Researcher: Which surface of the target does this antibody Fv cover?

Modeller: It covers a strand face, neighbouring loops and the glycine-rich C-terminal tail of ThiS, a sulfur carrier protein from Veillonella. All structures and binding changes here are computed predictions, not measurements.

Researcher: The target sequence is: MVRLLVNGNSVEIAEPISLAHWLESKGYGIKTVAVELDGTIVGPEAYEAIILSDGMQIEVVSFVGGG

The starting design is: VH: EVQLVQSGAEVKKPGESLKISCKGSGYTSRRLLIGWVRQMPGKGLEWMGLILPDFGFIEYSPSFQGQVTISADKSITTAYLQWSSLKASDTAMYYCARMLLVLGDGLESWGQGTLVTVSS VL: DIVMTQTPLSSPVTLGQPASISCRSSQSLLWNDEYNLLSWLQQRPGQPPRLLIYEASNRASGVPDRFSGSGAGTDFTLKISRVEAEDVGVYYCMQYYELPYTFGGGTKVEIK

In silico complex, binder last:
Amino acid sequence: MVRLLVNGNSVEIAEPISLAHWLESKGYGIKTVAVELDGTIVGPEAYEAIILSDGMQIEVVSFVGGG
Amino acid sequence: EVQLVQSGAEVKKPGESLKISCKGSGYTSRRLLIGWVRQMPGKGLEWMGLILPDFGFIEYSPSFQGQVTISADKSITTAYLQWSSLKASDTAMYYCARMLLVLGDGLESWGQGTLVTVSS
Amino acid sequence: DIVMTQTPLSSPVTLGQPASISCRSSQSLLWNDEYNLLSWLQQRPGQPPRLLIYEASNRASGVPDRFSGSGAGTDFTLKISRVEAEDVGVYYCMQYYELPYTFGGGTKVEIK
Repeated sequence: MVRLLVNGNSVEIAEPISLAHWLESKGYGIKTVAVELDGTIVGPEAYEAIILSDGMQIEVVSFVGGG
Repeated sequence: EVQLVQSGAEVKKPGESLKISCKGSGYTSRRLLIGWVRQMPGKGLEWMGLILPDFGFIEYSPSFQGQVTISADKSITTAYLQWSSLKASDTAMYYCARMLLVLGDGLESWGQGTLVTVSS
Repeated sequence: DIVMTQTPLSSPVTLGQPASISCRSSQSLLWNDEYNLLSWLQQRPGQPPRLLIYEASNRASGVPDRFSGSGAGTDFTLKISRVEAEDVGVYYCMQYYELPYTFGGGTKVEIK
């Protein structure tokens, strides 16, 4: 059980997954979002390497759906 | 609730520079997406570009790329639209707006507009 | 770019009667098999635009329930169930499915 804070709200996921996989699971395109993780802006080149773990704080901004 | 207050109307001559502002208040979210929209006299709305100040992200409509500069000073919650050399065809009403986010809460608000008149 | 086509261009309406405005997109605005990323805006004479509807059918805060949005994919409709004098203005659809954001050409609602 992984508990995250996403855009100020508590979110639980069953097990650790990459930021890239989590974004995909929510329907986000990795080129259509802006992400800040624990106060640091992260680019799409880092999404696969970052494994979401308990207590992480994520700000995700999606300004378009697709494209 | 977010309120956007724009700088006042401008009367300019061709070739002059101009920077207009859009100051926000009531912000509680770092996910503020500010867009600029042009409305030429008697015409519809045209999206010019957007800025996400807390992420340093800026994107222009292809029609406006290279024609204007969008910027922000997040310390005073203010976005800017700037021309280095105005043309008579830049005469229009310019709006800033807090744009909708995908999976957001439906919060969109518009500034009151800045009328820019460019004539000899 | 996604082209947004609005009809009619002008909609003269008798007070208290319904109005219906159509918006068609050149490609589907359906995201994640769930959300149609289309909004409706109202611009009263001399005023800035105001959000009425987001995600095709959700009324924004403070918008009267006589305004409703419907549709999916490429075809969308804004309806005003009983037009009031304050509803005079130009209505725009906008897509936020992809950049650049694009607007419909506008529909002028006026009292006849």

Numbering is sequential along each chain. H: and L: mark the binder's heavy and light chains, and unprefixed residues are the target's.

H:Leu33 rests against Phe63. Does H:L33D raise binding?

Modeller: It doesn't; it lowers predicted binding. No reliable pose emerges, but a charged carboxylate is probably a poor partner for that hydrophobic ring.

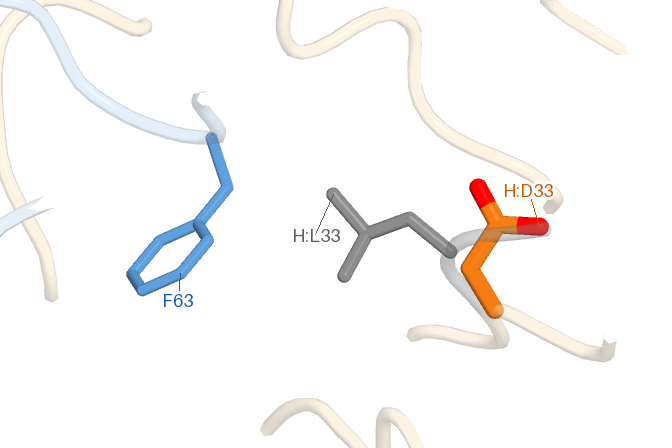
H:L33D overlaid on the earlier pose near Phe63, with the old side chain gray, the new one orange and target residues blue. The close-ups each come from a single predicted structure, whose polar contacts are dashed; the text goes by what most predictions agree on, which may be fewer bonds.

Researcher: L:Tyr101 hydrogen-bonds to the Phe63 backbone and touches Val64. Would L:Y101L leave binding unaffected?

Modeller: Yes, essentially, in the prediction. Leucine loses that bond and only grazes Val64, while L:Tyr96 gains a backbone hydrogen bond with Gly65, which may compensate. The start remains the running best.

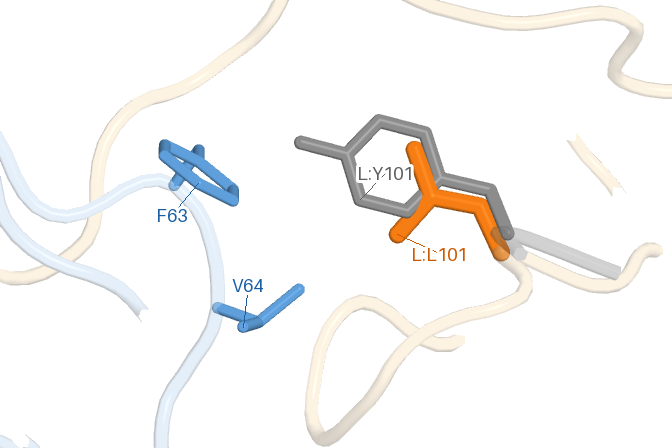
L:Y101L beside Phe63 and Val64.

Researcher: H:Phe57 contacts Phe63, while L:Tyr97 lies against Gly66 and bonds backbone to backbone with Gly65 and Gly66. Do H:F57L and L:Y97H together make a stronger or weaker binder?

Modeller: Neither; modelled binding is comparable. Leucine still reaches Phe63, and histidine gives up the packing but keeps the backbone bonds, which may be what matters there.

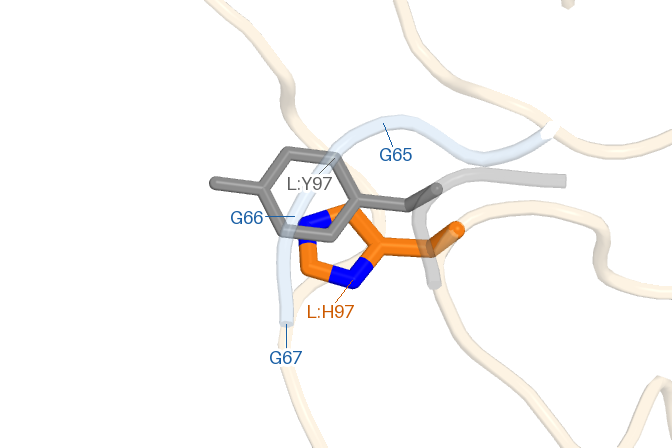
L:Y97H beside Gly65, Gly66 and Gly67.

Researcher: Take H:F57V with L:Y101R, replacing residues that touch Phe63 and Val64. True or false: this variant binds less tightly than the running best.

Modeller: False; it is predicted to bind more tightly, and both substitutions carry forward. Valine keeps the Phe63 contact, arginine bonds to the Phe63 backbone without packing against Val64, and L:Tyr96 gains its bond with Gly65. That bond also appears with the neutral L:Y101L, so the contacts don't clearly explain the gain, and neither substitution alone can take credit.

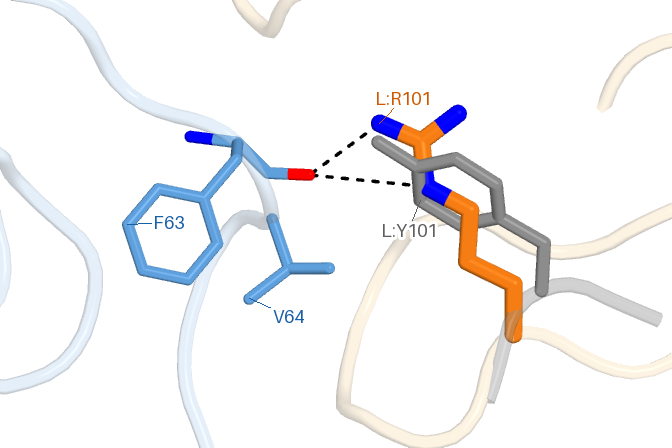
L:Y101R beside Phe63 and Val64.

Researcher: H:Leu101, in CDR-H3, sits against Val61. Would H:L101I hurt the binder's grip?

Modeller: No, it improves the predicted grip and joins the running best. Isoleucine still meets Val61, and H:Arg30 gains a salt bridge with Glu59. Branching nearer the backbone may fit this spot better, or the benefit may come through that bridge.

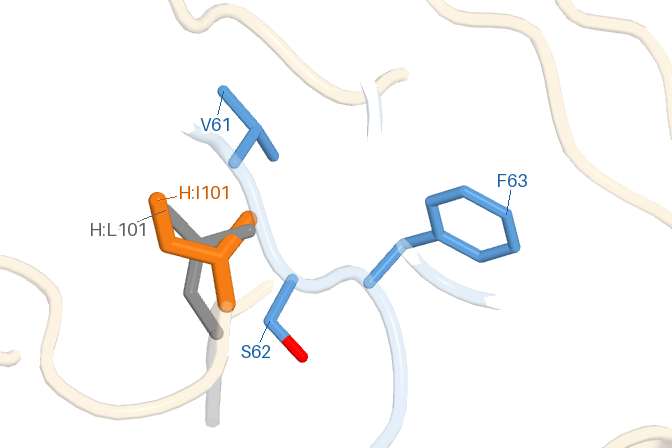
H:L101I beside Val61, Ser62 and Phe63.

Researcher: With H:Ile101 on Val61 and L:Tyr97 along Gly65 and Gly66, does H:I101A plus L:Y97H raise binding?

Modeller: It doesn't; computed binding falls. Alanine only brushes Val61 and Ser62, while histidine keeps the backbone bonds but not the Gly66 packing. Lost hydrophobic contact at Val61 is a plausible cause, though the pair doesn't isolate it.

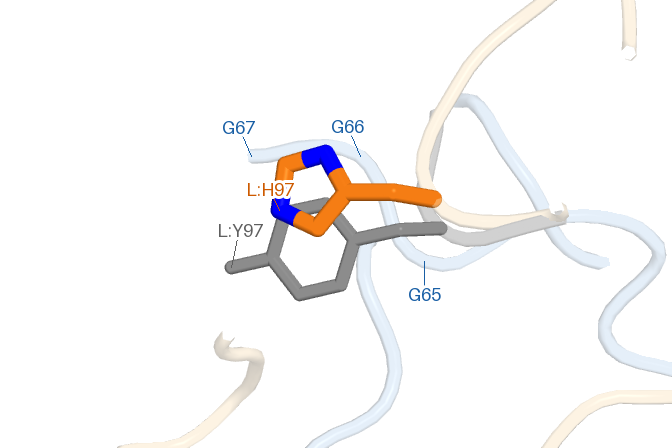
L:Y97H near Gly65, Gly66 and Gly67.

Researcher: H:Arg31, in CDR-H1, touches Asn7 and Val61 and forms a salt bridge with Glu59. Would H:R31E leave binding unaffected?

Modeller: No, binding is expected to drop. Glutamate still touches Val61 but puts a negative charge near Glu59, and H:Arg30 loses its bridge too. Repulsion is the likely reason.

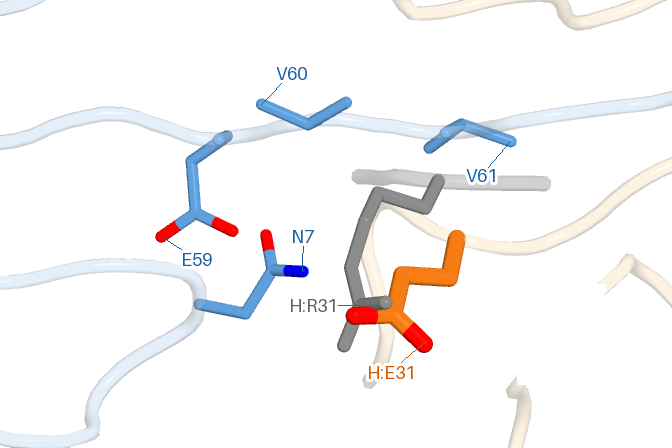
H:R31E beside Asn7, Glu59 and Val61.

Researcher: L:Leu30, in CDR-L1, makes no lasting contact with ThiS. Is the L:L30V variant stronger or weaker?

Modeller: Neither, by prediction. Valine doesn't engage the target either, which probably explains the tolerance.

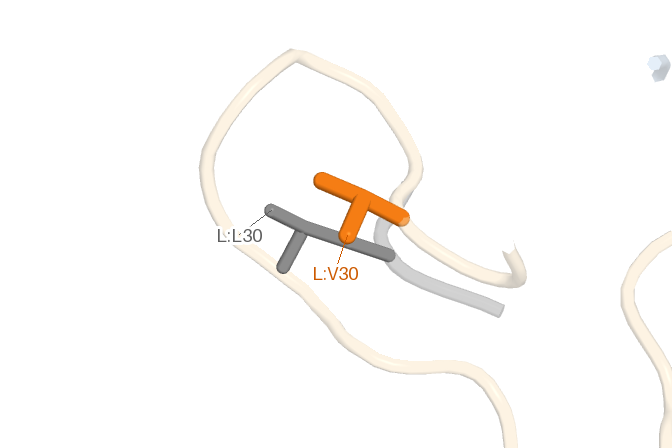
L:L30V, with no target residue near enough to draw.

Researcher: H:Leu52, in CDR-H2, lies against Val61 and Phe63. True or false: H:L52Y binds less tightly than the running best.

Modeller: True, far less tightly in the prediction. The variant can't be placed with confidence, so I can only infer that a large, rigid ring crowds this spot.

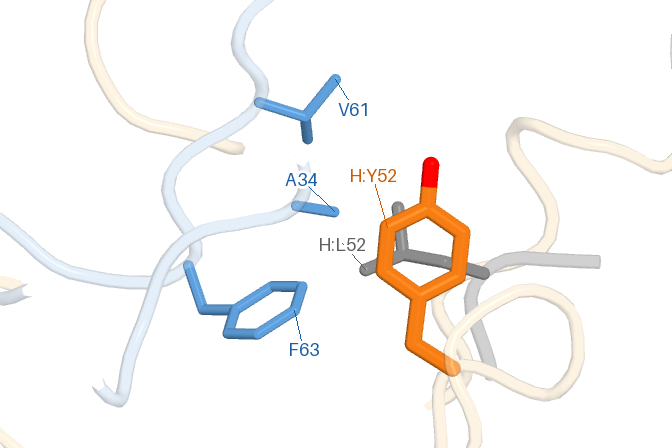
H:L52Y beside Ala34, Val61 and Phe63.

Researcher: In the same loop, H:Asp54 just grazes Ile41. Would H:D54Y hurt the grip?

Modeller: No, the modelled grip improves greatly, and this becomes the running best. Tyrosine hydrogen-bonds to Glu36 and lies against both Glu36 and Ile41. H:Arg30 also gains contact with Glu36, although it and H:Arg31 lose their Glu59 bridges, and H:Arg31 leaves Asn7. Covering more surface while removing a negative charge near Glu36 probably outweighs those losses.

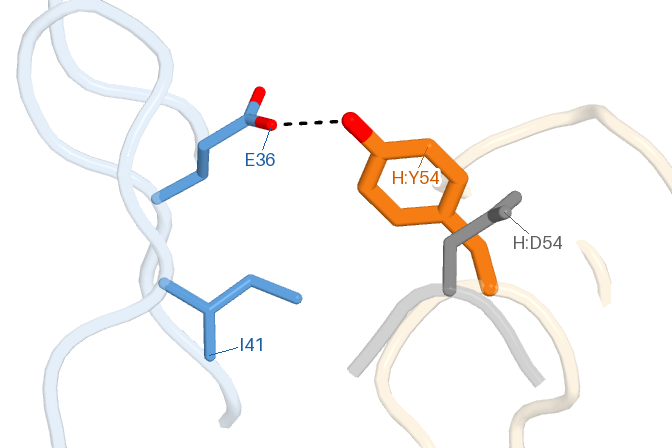
H:D54Y beside Glu36 and Ile41.

Researcher: Its neighbour H:Phe55 spans Ala34, Val35, Glu36, Ile41 and Val61. Does H:F55L raise binding?

Modeller: It doesn't; predicted binding falls sharply. Leucine reaches only Ala34 and Val61, and H:Arg31 returning to Asn7, Glu59 and Val61 doesn't make up for it. This patch seems to need a broad ring.

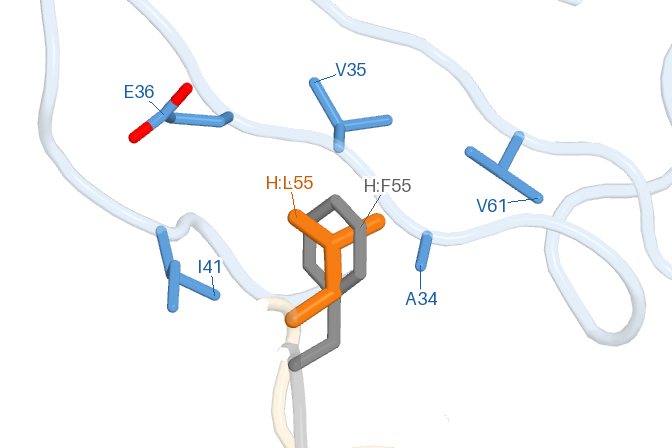
H:F55L beside Ala34, Val35, Glu36, Ile41 and Val61.

Researcher: L:Tyr96, in CDR-L3, shares a backbone hydrogen bond with Gly65. Would L:Y96N leave binding unaffected?

Modeller: Yes, computed binding is about the same. Asparagine keeps the bond, presumably because it uses only main-chain atoms.

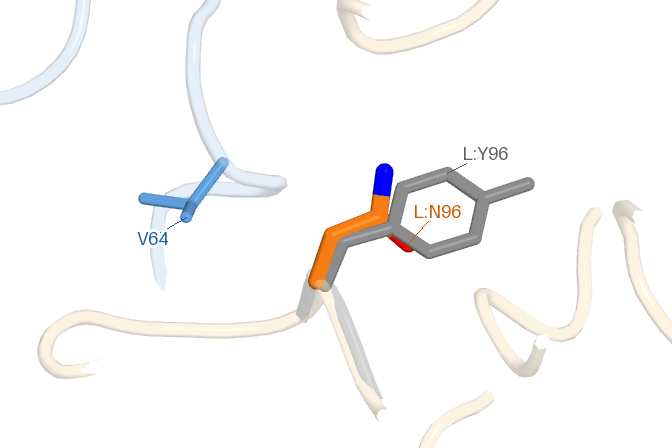
L:Y96N beside Val64.

Researcher: H:Tyr54 engages Glu36 and Ile41, while L:Tyr97 bonds to Gly65 and Gly66 and now touches Gly67. Is H:Y54G with L:Y97A stronger or weaker?

Modeller: Much weaker, as modelled. Glycine loses Glu36 and scarcely reaches Ile41, though H:Arg31 regains Asn7, Glu59 and Val61. Alanine keeps the backbone bonds but loses Gly67. I suspect the missing H:Tyr54 ring, given the earlier gain there, but both substitutions may contribute.

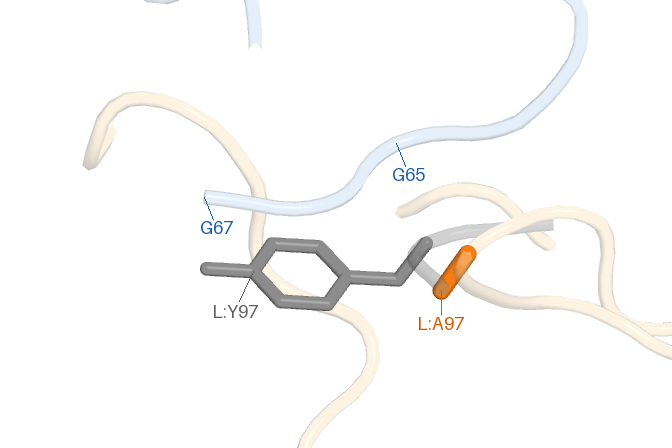
L:Y97A beside Gly65 and Gly67.

Researcher: Back to H:Phe55, on the patch around Ala34 and Val61. True or false: H:F55Y binds less tightly than the running best.

Modeller: False; predicted binding is roughly equal, and phenylalanine stays. Tyrosine covers the same residues except Glu36, which supports the idea that the ring is what counts.

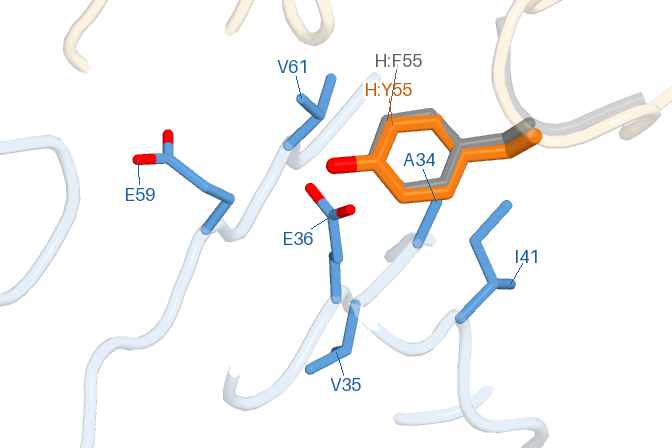
H:F55Y beside Ala34, Val35, Glu36, Ile41 and Val61.

Researcher: H:Val102 bonds backbone to backbone with Ser62 and nestles against Ser62 and Val64. Would H:V102S hurt the grip?

Modeller: Yes, it is expected to weaken binding. Serine holds no stable contact, not even the backbone bond. Valine's nonpolar packing probably keeps this part of CDR-H3 positioned to make it.

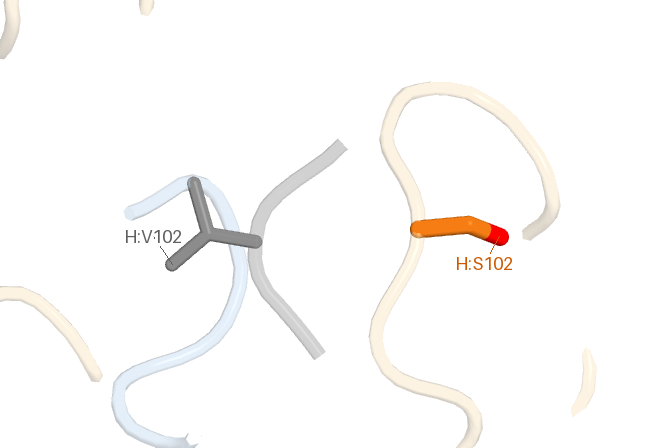
H:V102S, with the earlier binder overlaid on the new pose and no target residue drawn.

Researcher: L:Tyr96 bonds to Gly65, and L:Tyr97 runs along Gly65 to Gly67. Does L:Y96K with L:Y97F raise binding?

Modeller: It doesn't; computed binding drops steeply. Lysine keeps its Gly65 bond, but phenylalanine bonds and packs only with Gly66, and H:Val102 loses its bond to Ser62. The pair may disturb how both CDR3 loops hold the tail, though the blame can't be divided.

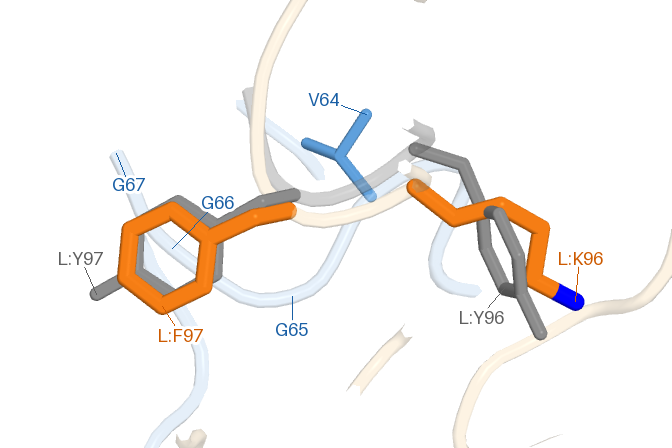
L:Y96K and L:Y97F beside Val64 through Gly67.

Researcher: H:Arg30 now touches Glu36 and Glu59, with a salt bridge to Glu36. Would H:R30K leave binding unaffected?

Modeller: Yes, the prediction is essentially unchanged. Lysine keeps those contacts and the bridge, so either positive side chain seems to serve.

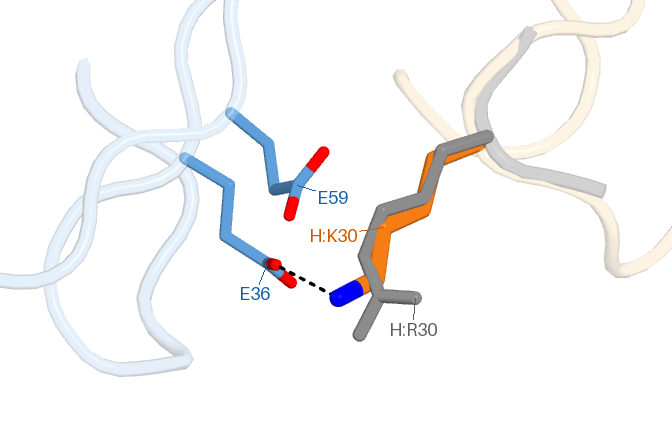
H:R30K beside Glu36 and Glu59.

Researcher: L:Tyr97 still bonds to Gly65 and Gly66 and touches Gly67. Is L:Y97L stronger or weaker?

Modeller: Neither; modelled binding is comparable. Leucine keeps the backbone bonds without the Gly67 contact, suggesting that the ring adds little.

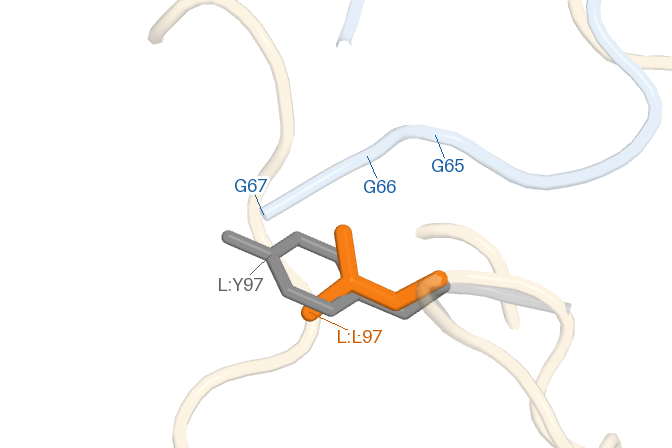
L:Y97L beside Gly65, Gly66 and Gly67.

Researcher: Which design is best overall?

Modeller: The one carrying H:D54Y, H:F57V, H:L101I and L:Y101R. It is predicted to bind far better than the start, with a confidently modelled interface.

Its sequence is: VH: EVQLVQSGAEVKKPGESLKISCKGSGYTSRRLLIGWVRQMPGKGLEWMGLILPYFGVIEYSPSFQGQVTISADKSITTAYLQWSSLKASDTAMYYCARMLIVLGDGLESWGQGTLVTVSS VL: DIVMTQTPLSSPVTLGQPASISCRSSQSLLWNDEYNLLSWLQQRPGQPPRLLIYEASNRASGVPDRFSGSGAGTDFTLKISRVEAEDVGVYYCMQYYELPRTFGGGTKVEIK

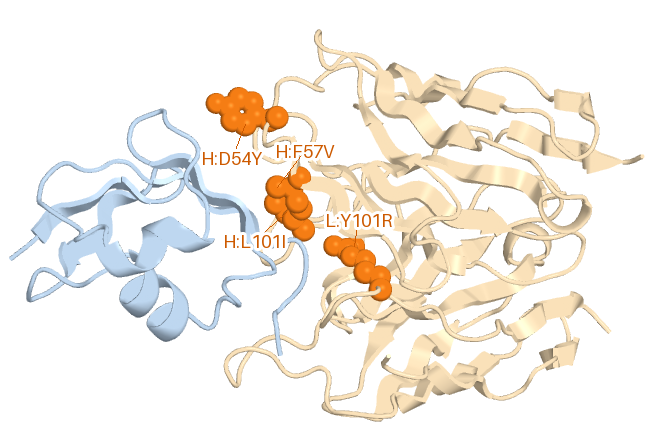
The final complex, with ThiS pale blue, the binder pale orange and side chains that differ from the start as orange spheres.

Researcher: So what does this target want from a binder?

Modeller: On the strand face, the predictions favor well-fitted hydrophobic cover: H:Tyr54 on Glu36 and Ile41, phenylalanine or tyrosine at H:55, H:Ile101 on Val61, H:Val102 on Ser62 and Val64, and leucines at H:33 and H:52 against Phe63. H:Val57 and L:Arg101 are favored as a pair, and arginine or lysine at H:30 suits the acidic Glu36 and Glu59.

The glycine tail is held largely through backbone hydrogen bonds, so L:96 and L:97 tolerate some substitutions, though not L:Y96K with L:Y97F. The predictions also argue against acidic residues at H:31, H:33 or H:54, a bulky ring at H:52, losing the ring at H:55, and a small polar side chain at H:102.